# Recognition of an MbnP-like protein by a helical minibinder

The target is a copper-binding protein MbnP-like domain-containing protein from the bacterium Tenacibaculum. Its designed partner is a minibinder of 79 residues.

Target sequence: MNKILSLVAAATLLVSVSCSNNDDELALKGKNDISVEFDHAMADGDFILGTTYTLNDEKITPDALDYIVGNFTLTNEEGKEVAVPGFYIISEGGGTKVKNLKVDLKDVPAGKYTKMKFGIGVDKKTYLNHEETYKTDESGDNIDLWVAARKYGLTWSWTAGYKNLAFEGSFTSQTNKEETGYAVHLANTVLYQEITLAIEHVAVSEENAPQIHLKVDVSKTLAGKNTIKLSEQSSIMGGVKAGKIFDNLLDHMFTVDHVHNSGAHH

Starting binder sequence: MKEEMYENFKSFGLTDEQAEALAEVVLSEEFSDWAIPAYFMIVQAVEKGDEEFAEKLFENLKEELISKSDRLKKVFGVE

The predicted pose of the binder on its target:
Amino acid sequence: MNKILSLVAAATLLVSVSCSNNDDELALKGKNDISVEFDHAMADGDFILGTTYTLNDEKITPDALDYIVGNFTLTNEEGKEVAVPGFYIISEGGGTKVKNLKVDLKDVPAGKYTKMKFGIGVDKKTYLNHEETYKTDESGDNIDLWVAARKYGLTWSWTAGYKNLAFEGSFTSQTNKEETGYAVHLANTVLYQEITLAIEHVAVSEENAPQIHLKVDVSKTLAGKNTIKLSEQSSIMGGVKAGKIFDNLLDHMFTVDHVHNSGAHH
Amino acid sequence: MKEEMYENFKSFGLTDEQAEALAEVVLSEEFSDWAIPAYFMIVQAVEKGDEEFAEKLFENLKEELISKSDRLKKVFGVE
């Protein structure tokens, strides 16, 4: 009896010694950056401006995709949240716009992270805080986010605010046989929503700056949880259809494709 | 959309004449590009039960359009 209990205790201690791989946790010291890349797809294919796709029996040719992401929050394996404040513009480019598919989250504390949360658009608190600055001279030129968003066509006027997302192009359908413009402009601070993604293998240390690659299925804007036909409404900026498109975005439009850990470059 | 917009503006306390004029100006070629999105922000704030924000947004829209429209200045008695 006691020798068997002692053997079980010794085996348990050996398992505890194996768990002393806590040295790996001690190696997770300092801070580093996390990069997040937004890889746009149209269902199973690449999203390419100027390419014609069939969605909901309509032929759609996108010529712009631009949106605001921000308010990143990372949750570590202990459940502690790390906020990375700020906003970033994701753009497929086109015209005078510079293509940008990457966010760099600076100075993230070392640790293992299991969740990433971010918003699409600009939250009410940020909008109201910036409104105080706007009203000093009514230009918006002293608001870095407003200046950046304006360059990407993600603003109207201050009174109308930001476009959280702009998806534009042309389409044809059974009822619109000639090429017709469409514009999906998801207004605004009131429709601001946050997405939470489970992430794996995201370990930040002085030696490792993880790269999170997201698949962003743009087809879901129109052909997701809800079906949106452009022949029924080709200019969408608010109201019921905008809310339905936002529900589509929240339903797996953004997914984690893979995580790349870059410990090789010191 | 004009009929719904008119009724919504009346619910903010506008007279029939004021609500009709404001709705027509919001929908006009000159202002609709930004005024329609601003109107939708107001409606969405009401739908979420954020009455204080909805009233702020409504007053902002109304004041900006009045400042830019001689018709609205006359209807609202600003001139």
């Amino acid at each position: 009896m006691n020798k068997i209990l002692s053997l079980v205790a010794a085996a348990t201690l050996l398992v505890s010694v194996s768990c002393s791989n806590n040295d790996d946790e001690l190696a997770l010291k300092g801070k580093n950056d996390i990069s997040v890349e937004f890889d746009h797809a149209m269902a199973d294919g690449d999203f390419i401006l100027g390419t014609t796709y069939t969605l909901n029996d309509e032929k759609i040719t996108p010529d712009a995709l631009d949106y605001i992401v921000g308010n990143f929050t990372l949750t570590n394996e202990e459940g502690k949240e790390v906020a990375v404040p700020g906003f970033y513009i994701i753009s497929e480019g086109g015209g005078t716009k510079v293509k940008n598919l990457k966010v760099d989250l600076k100075d993230v504390p070392a640790g293992k992270y299991t969740k990433m949360k971010f918003g699409i658009g600009v939250d009410k608190k940020t909008y109201l805080n910036h409104e105080e600055t706007y009203k000093t001279d009514e230009s918006g030129d002293n608001i870095d986010l407003w200046v950046a968003a304006r360059k990407y066509g993600l603003t109207w006027s201050w009174t109308a605010g930001y476009k959280n997302l702009a998806f534009e192009g042309s389409f044809t359908s059974q009822t619109n046989k000639e090429e017709t413009g469409y514009a999906v402009h998801l207004a605004n601070t009131v429709l601001y929503q946050e997405i939470t993604l489970a992430i794996e293998h995201v370990a930040v240390s002085e030696e490792n700056a993880p790269q999170i690659h997201l698949k962003v299925d743009v087809s879901k804007t129109l052909a997701g949880k809800n079906t949106i036909k452009l022949s029924e409404q080709s200019s969408i900026m608010g109201g019921v259809k905008a809310g339905k498109i936002f529900d589509n975005l929240l339903d797996h439009m953004f997914t984690v494709d893979h995580v790349h850990n870059s410990g090789a470059h010191h | 959309m004009k009929e719904e917009m008119y009724e919504n503006f009346k619910s903010f306390g506008l007279t029939d004449e004021q609500a009709e004029a404001l709705a027509e100006v919001v929908l006009s070629e000159e202002f609709s590009d930004w005024a329609i999105p601003a109107y939708f922000m107001i409606v969405q704030a009401v739908e979420k039960g954020d009455e204080e924000f909805a009233e702020k947004l409504f007053e902002n829209l109304k004041e900006e359009l009045i400042s830019k429209s001689d018709r609205l200045k006359k209807v609202f008695g600003v001139e």

The site on the target combines helices and loops. A helical face presents Y127 and L128 among the charged K124, E131 and K135. A loop from W156 to A160 offers nonpolar surface and the hydroxyls of S157 and T159. The stretch from A187 to L191 and a loop bearing M237, G238 and G239 complete the site, which the binder meets mainly with helices 3 and 4.

All structures and effects on binding here are computational predictions, not measurements. Each trial mutates the best design so far, called the reference, and is compared with it. Mutations always belong to the binder.

## Trial 1: P37Y

The binder is altered by P37Y, and its predicted grip on the target is greatly loosened. In helix 3, P37 rests against target W156 and M237. Tyrosine keeps these partners, reaches target A160 and hydrogen bonds to the backbone of A187 and N188. Its neighbours, however, lose contacts: binder A38 with target A160, F40 with M237, and M41 with N188. The ring probably wins its place by displacing the rest of the helix. Proline stays.

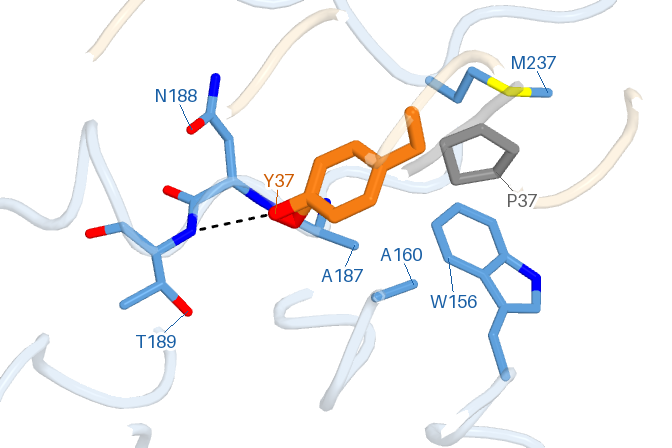
P37Y near target W156, A160, A187, N188 and M237, with the old side chain gray, the new one orange and target residues blue. Dashes in these pictures mark polar contacts in a single prediction; the discussion ignores those that don't recur across predictions.

## Trial 2: A38L and F53Y

The short version for A38L with F53Y: much worse binding is expected. In the reference, A38 of helix 3 sits against target T159 and A160, while F53 of helix 4 lies across target K124, Y127, L128 and V190. The variant cannot be placed reliably, so its contacts are unknown. Leucine may crowd a space suited to a methyl group, but its effect cannot be separated from the tyrosine's. Neither is kept.

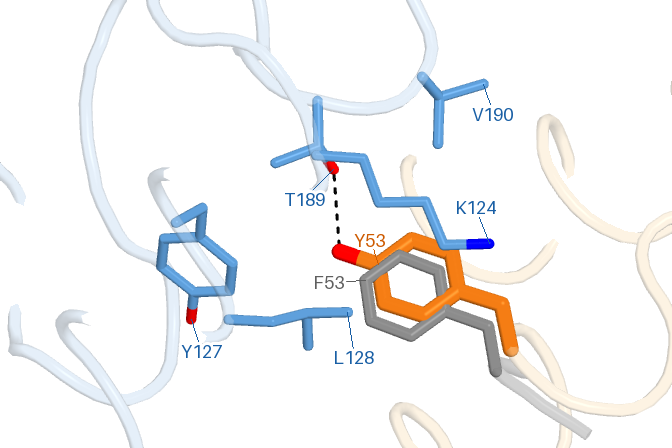
F53Y with target K124, Y127, L128, T189 and V190.

## Trial 3: L57Q

L57Q enters as a predicted improvement on the reference. L57, in helix 4, has no lasting contact with the target, whereas glutamine grazes target Y127, E131 and T159. Binder F53 also gains contact with target T189, and M41 loses target V190. An amide plausibly suits these polar surroundings better than leucine does, although such light contacts explain the gain only in part. L57Q is carried forward.

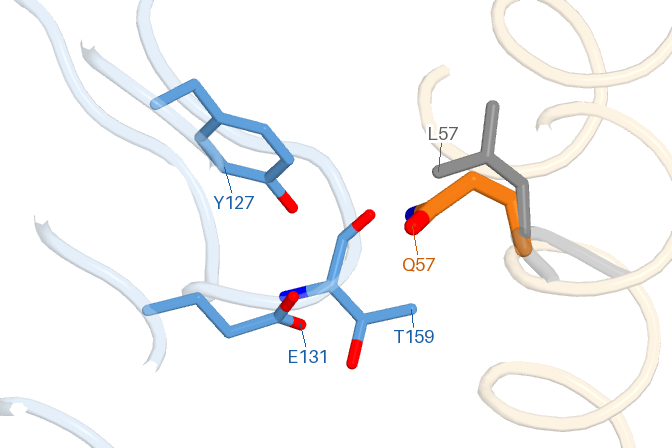
L57Q beside target Y127, E131 and T159.

## Trial 4: A38L, K48R and E64V

The A38L, K48R and E64V substitutions sharply reduce predicted affinity. In the reference, A38 fits against target T159 and A160, K48 of helix 3 touches target V190 and hydrogen bonds to its backbone, and E64 of helix 4 hydrogen bonds to target T159. No dependable arrangement emerges for the variant. A38L recurs from trial 2, which makes crowding a suspect, but valine also lacks glutamate's hydrogen bonding group. The reference stands.

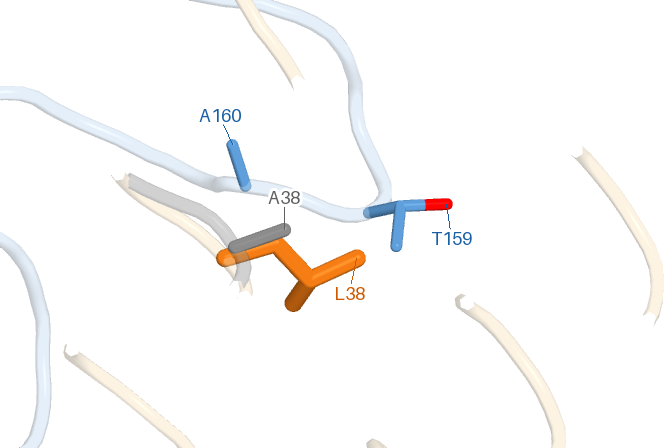
A38L near target T159 and A160, with the variant laid onto the earlier design's pose.

## Trial 5: F40P and F53I

With F40P and F53I, computed affinity is greatly diminished versus the reference. F40, in helix 3, covers target M237 and G238, and F53 spans target K124, Y127, L128, T189 and V190. Where the variant sits is uncertain. Proline lacks a backbone NH and may distort the helix here, while branched isoleucine cannot reproduce a flat ring. Either could account for the loss, and both are dropped.

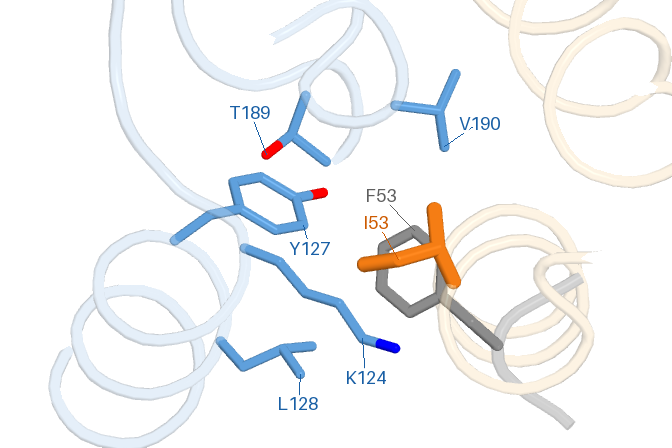
F53I among target K124, Y127, L128, T189 and V190.

## Trial 6: M41G and K56H

Under M41G and K56H, predicted affinity goes up. M41 of helix 3 lies against target A160 and N188, whereas glycine only skims N188 and V190. In helix 4, K56 forms a salt bridge with target E131 but sits near the like charge of K135. Histidine, mostly neutral, hydrogen bonds to E131 and keeps the contact with target L128.

Binder Q57 now leans on target Y127 and hydrogen bonds to it, and binder W34 gains packing with target W156 while losing T159. Relief of charge repulsion and extra room at position 41 are both plausible causes. The pair is carried forward.

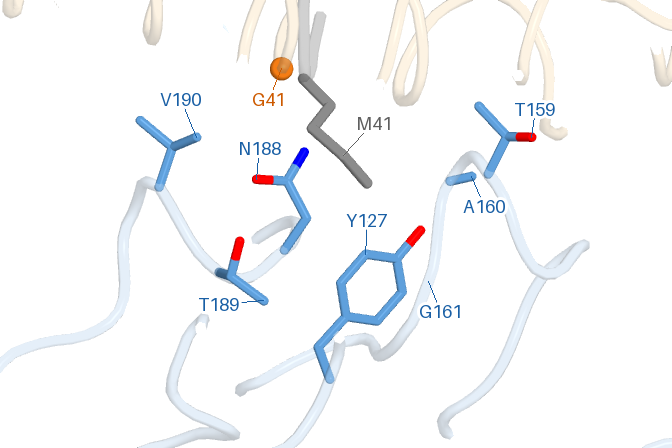
M41G with target Y127, T159, A160, N188 and V190.

## Trial 7: D33G and F40Y

The binder is altered by D33G and F40Y, and its modelled grip stays about as it was. Both lie in helix 3. Position 33 hydrogen bonds to target W156 through its own backbone, which glycine can also do. The ring at 40 shifts from target M237 and G238 to G238 and G239, apparently an even exchange. The reference is unchanged.

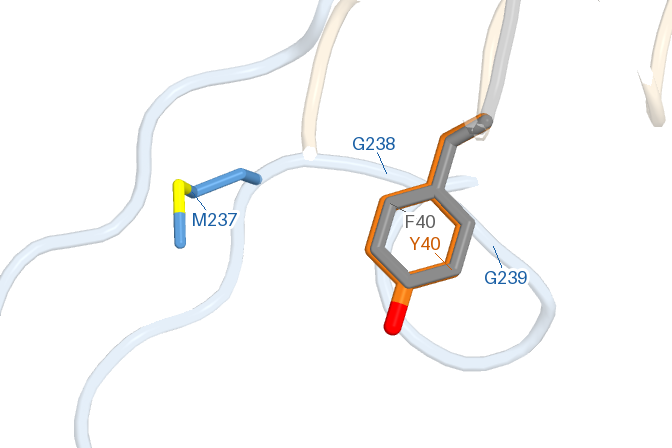
F40Y beside target M237, G238 and G239.

## Trial 8: T15S

The short version for T15S: little change in binding is predicted. This loop position makes no sustained target contact as either threonine or serine. Removing a methyl group away from the interface, while keeping the hydroxyl, presumably disturbs little. T15 remains.

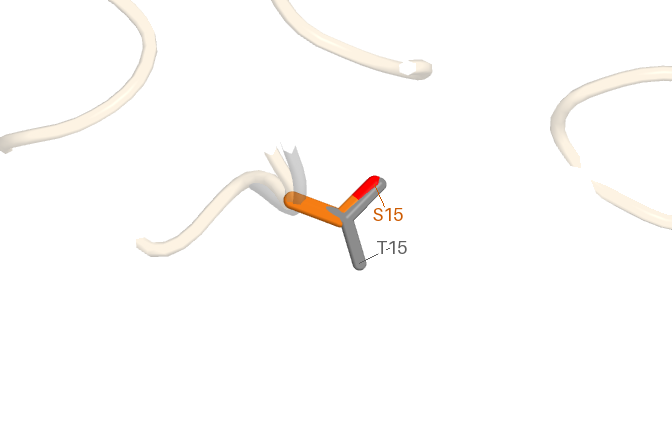
T15S, with no target residue close enough to be drawn.

## Trial 9: F53Y, Q57T and L61A

F53Y, Q57T and L61A enter as a large predicted regression from the reference. All lie in helix 4. Y53 keeps the packing of phenylalanine and adds a hydrogen bond to target T189, and position 61 only brushes target T159 before and after. Q57, however, hydrogen bonds to target Y127 and the backbone of T159, and the shorter threonine does neither.

Binder H56 also loses target L128, and binder N60 loses its bond to K135 and its packing against T159. Lost reach at 57 is a reasonable explanation, though it is not isolated. None of the mutations is kept.

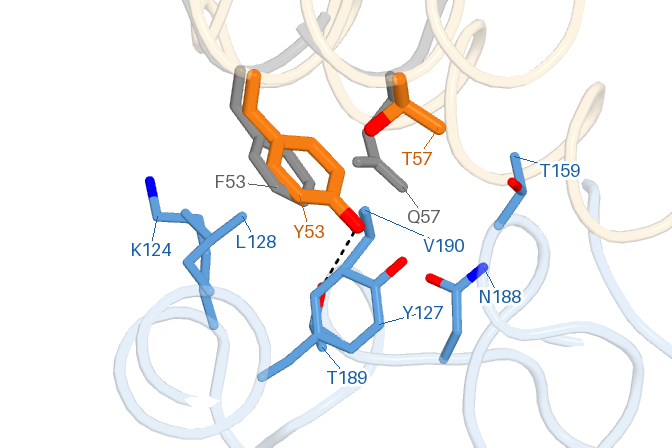
F53Y and Q57T with target K124, Y127, L128, T159, T189 and V190.

## Trial 10: G41Y, Q57K and L61I

The G41Y, Q57K and L61I substitutions strongly reduce computed affinity. Where glycine makes little contact, Y41 presses against target Y127, A160 and N188 and bonds to the backbone of A160. K57 retains glutamine's hydrogen bond partners but not its packing on Y127, and I61 stays marginal.

Elsewhere, binder K48 and E64 lose hydrogen bonds to target V190 and S157 respectively, and N60 no longer rests on target T159. As in trial 1, a new ring may gain local contacts at the expense of the wider fit, although the added charge could also matter. The reference holds.

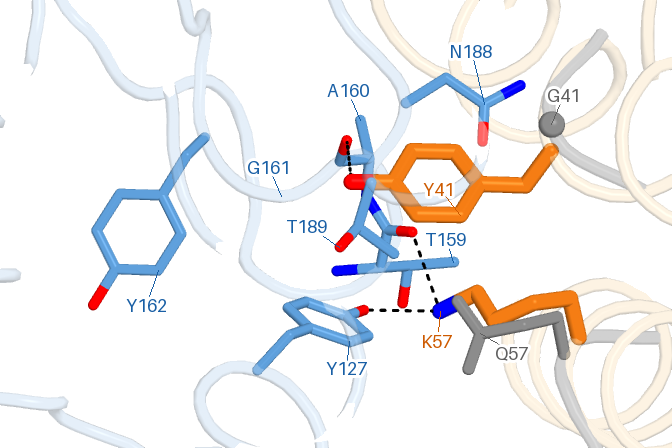
G41Y and Q57K near target Y127, T159, A160 and N188.

## Trial 11: V26A, F40L and I66A

With V26A, F40L and I66A, predicted affinity is improved over the reference. Position 26 in helix 2 and position 66 in helix 4 have no persistent target contact before or after. Leucine at 40 keeps target G238 and gives up M237. The contacts do not explain the gain, which might arise from how the binder's helices settle together. All three mutations are carried forward.

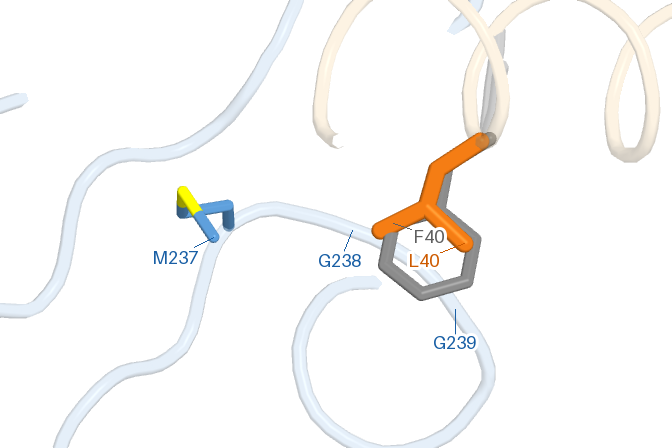
F40L with target M237, G238 and G239.

## Trial 12: A38K, K48L and N60L

Under A38K, K48L and N60L, modelled affinity goes down steeply. In the reference, N60 of helix 4 links two parts of the target, hydrogen bonding to E131 and K135 and, through its backbone, to T159. K48 bonds to the backbone of target V190, and A38 nestles against target T159 and A160.

The variant yields no trustworthy complex. Leucine side chains cannot form hydrogen bonds, and lysine brings bulk and charge to a close contact, so any of the mutations might contribute. All are discarded.

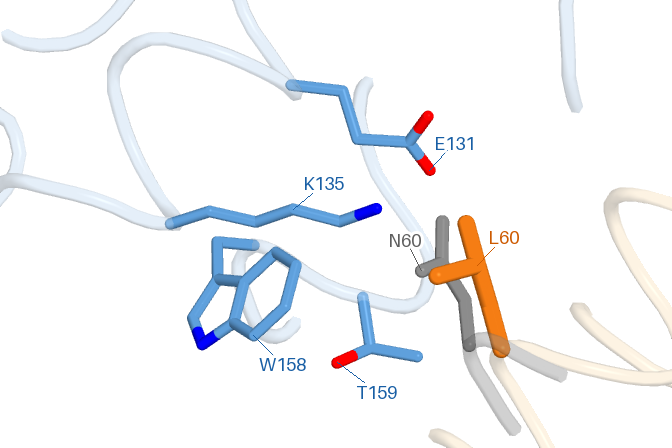
N60L beside target E131, K135, W158 and T159.

## Trial 13: D33A and E64Y

The binder is altered by D33A and E64Y, and its predicted grip is much loosened. Position 33 touches the target only lightly in either form. E64 hydrogen bonds to target S157, T159 and the T159 backbone, whereas tyrosine merely grazes T159. Binder N60 also loses its hold on T159, and binder E63 its salt bridge with target K135, although L61 gains packing against T159. Loss of a carboxylate well matched to this hydroxyl-bearing loop seems the likelier cause. The reference stays.

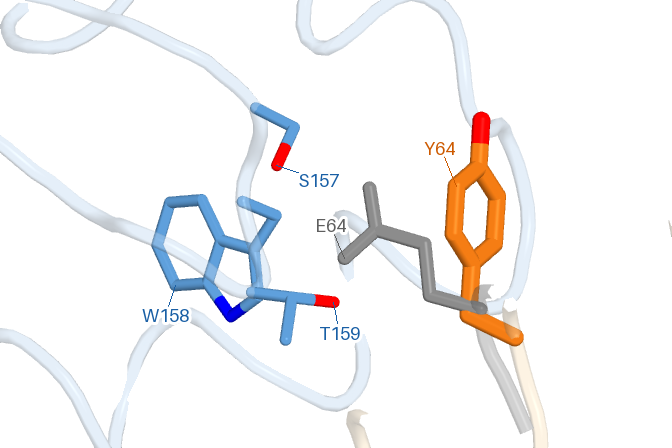
E64Y with target S157, W158 and T159.

## Trial 14: P37A

The short version for P37A: binding is expected to stay about the same. Alanine meets target W156 and M237 as proline does, and binder W34 gains contact with target A160. A small nonpolar side chain appears sufficient here, without the proline ring. P37 is retained.

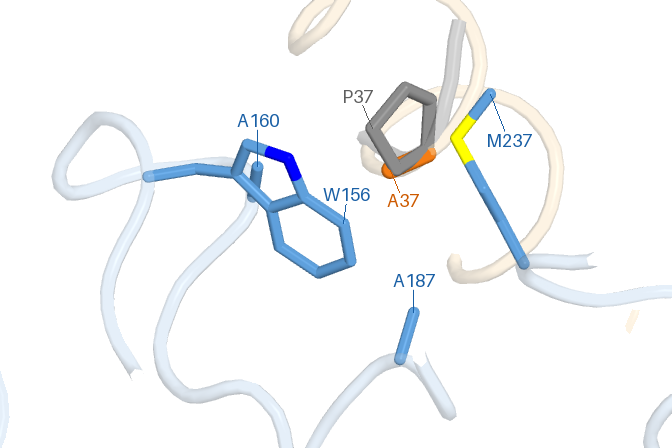
P37A near target W156, A160, A187 and M237.

## Trial 15: P37W

P37W enters as a computed regression from the reference. Tryptophan keeps target W156 and M237 and extends to G238, which binder L40 ceases to contact. Like tyrosine at this position, it seems to compete with neighbours on its own helix. Its penalty is milder despite its larger ring, so shape or the changed reference probably matters too. The mutation is not kept.

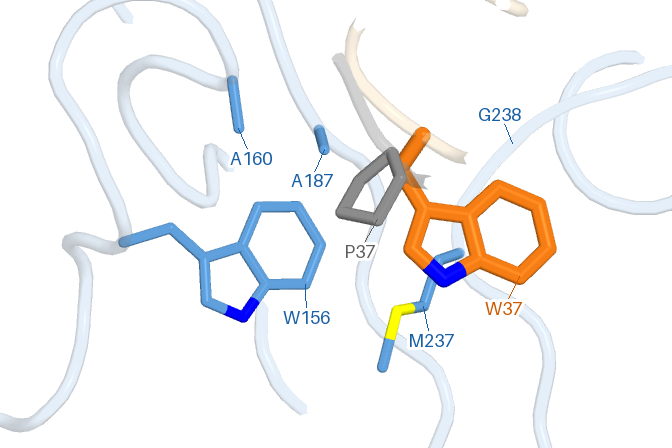
P37W among target W156, A160, A187, M237 and G238.

## Trial 16: G41Y, F53R and E64H

The G41Y, F53R and E64H substitutions greatly reduce predicted affinity. In the reference, G41 skims target N188 and V190, F53 covers target K124, Y127, L128 and T189, and E64 bonds to target S157 and T159. The variant has no reliable placement. Crowding at 41, a positive charge near target K124 and loss of the carboxylate at 64 are all possible causes. None is carried forward.

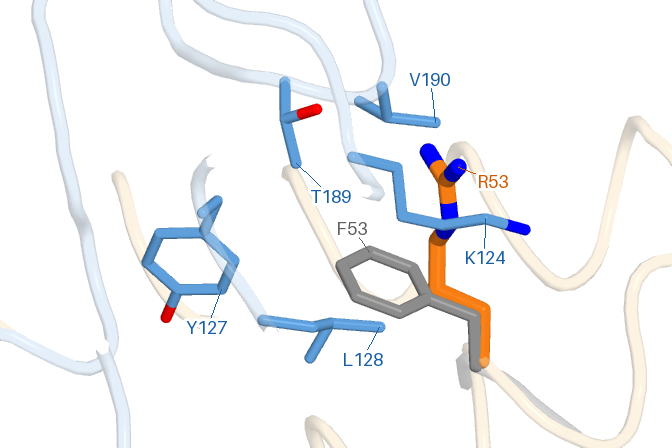
F53R with target K124, Y127, L128, T189 and V190, the variant laid onto the earlier design's pose.

## Trial 17: Q44R and E64V

With Q44R and E64V, modelled affinity is diminished versus the reference. In helix 3, R44 preserves glutamine's contacts with target V190 and L191 and its bond to the G239 backbone, but loses packing against G239. V64 forfeits the hydrogen bonds to target S157 and T159, and binder N60 lets go of target T159 and K135. The resemblance to trial 13 suggests that E64 helps seat this part of helix 4, though it is never mutated alone. The reference stands.

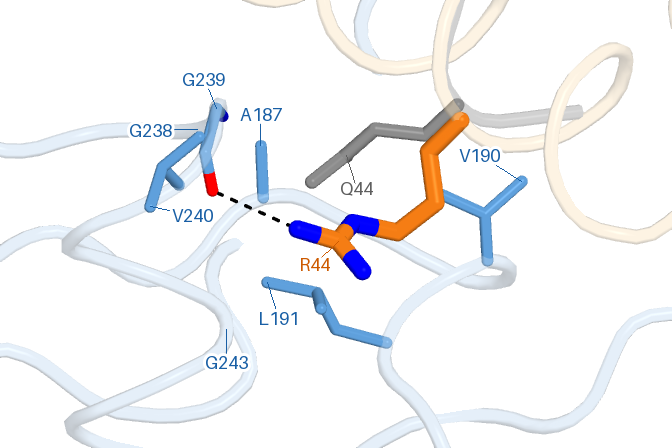
Q44R near target V190, L191, G238 and G239.

## The resulting design

The best design is that of trial 11, carrying V26A, F40L, M41G, K56H, L57Q and I66A. It is predicted to bind far better than the start, and its interface is modelled with confidence.

Final binder sequence: MKEEMYENFKSFGLTDEQAEALAEVALSEEFSDWAIPAYLGIVQAVEKGDEEFAEHQFENLKEELASKSDRLKKVFGVE

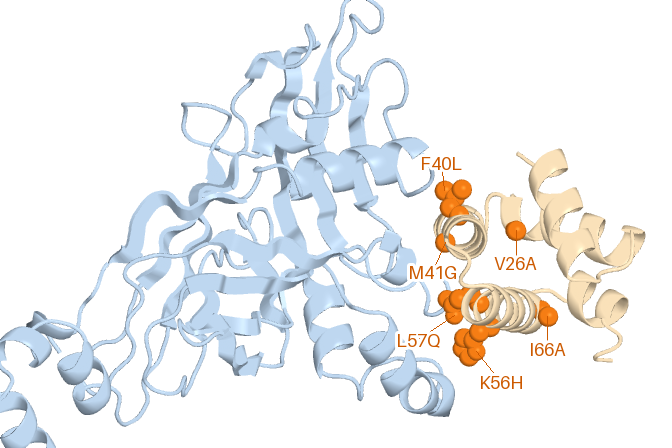
The whole final complex, with the target pale blue, the binder pale orange and side chains that differ from the start as orange spheres.

## What this target wants from a binder

On helix 3, the predictions favor compact residues facing the target's loops: proline or alanine at 37, alanine at 38 and, as parts of joint changes, leucine at 40 and glycine at 41. Around them, binder W34 and I36 supply nonpolar contact with target W156 and M237, while Q44 and K48 hydrogen bond to the target backbone at G239 and V190.

On helix 4, they favor phenylalanine at 53 against target Y127 and L128, followed by polar side chains that reach their partners. Binder H56 bonds to target E131, Q57 to Y127 and T159, N60 to E131 and K135, and E64 to S157 and T159. The binder's acidic D50, in the preceding loop, and E63 pair with target K124 and K135.

The predictions disfavor aromatic rings at 37. On the weaker evidence of combined mutations, they also disfavor bulk at 38 and 41, proline at 40, and replacement of F53, Q57, N60 or E64. A larger side chain that adds contacts of its own while costing its neighbours theirs tends to lower predicted affinity at this site.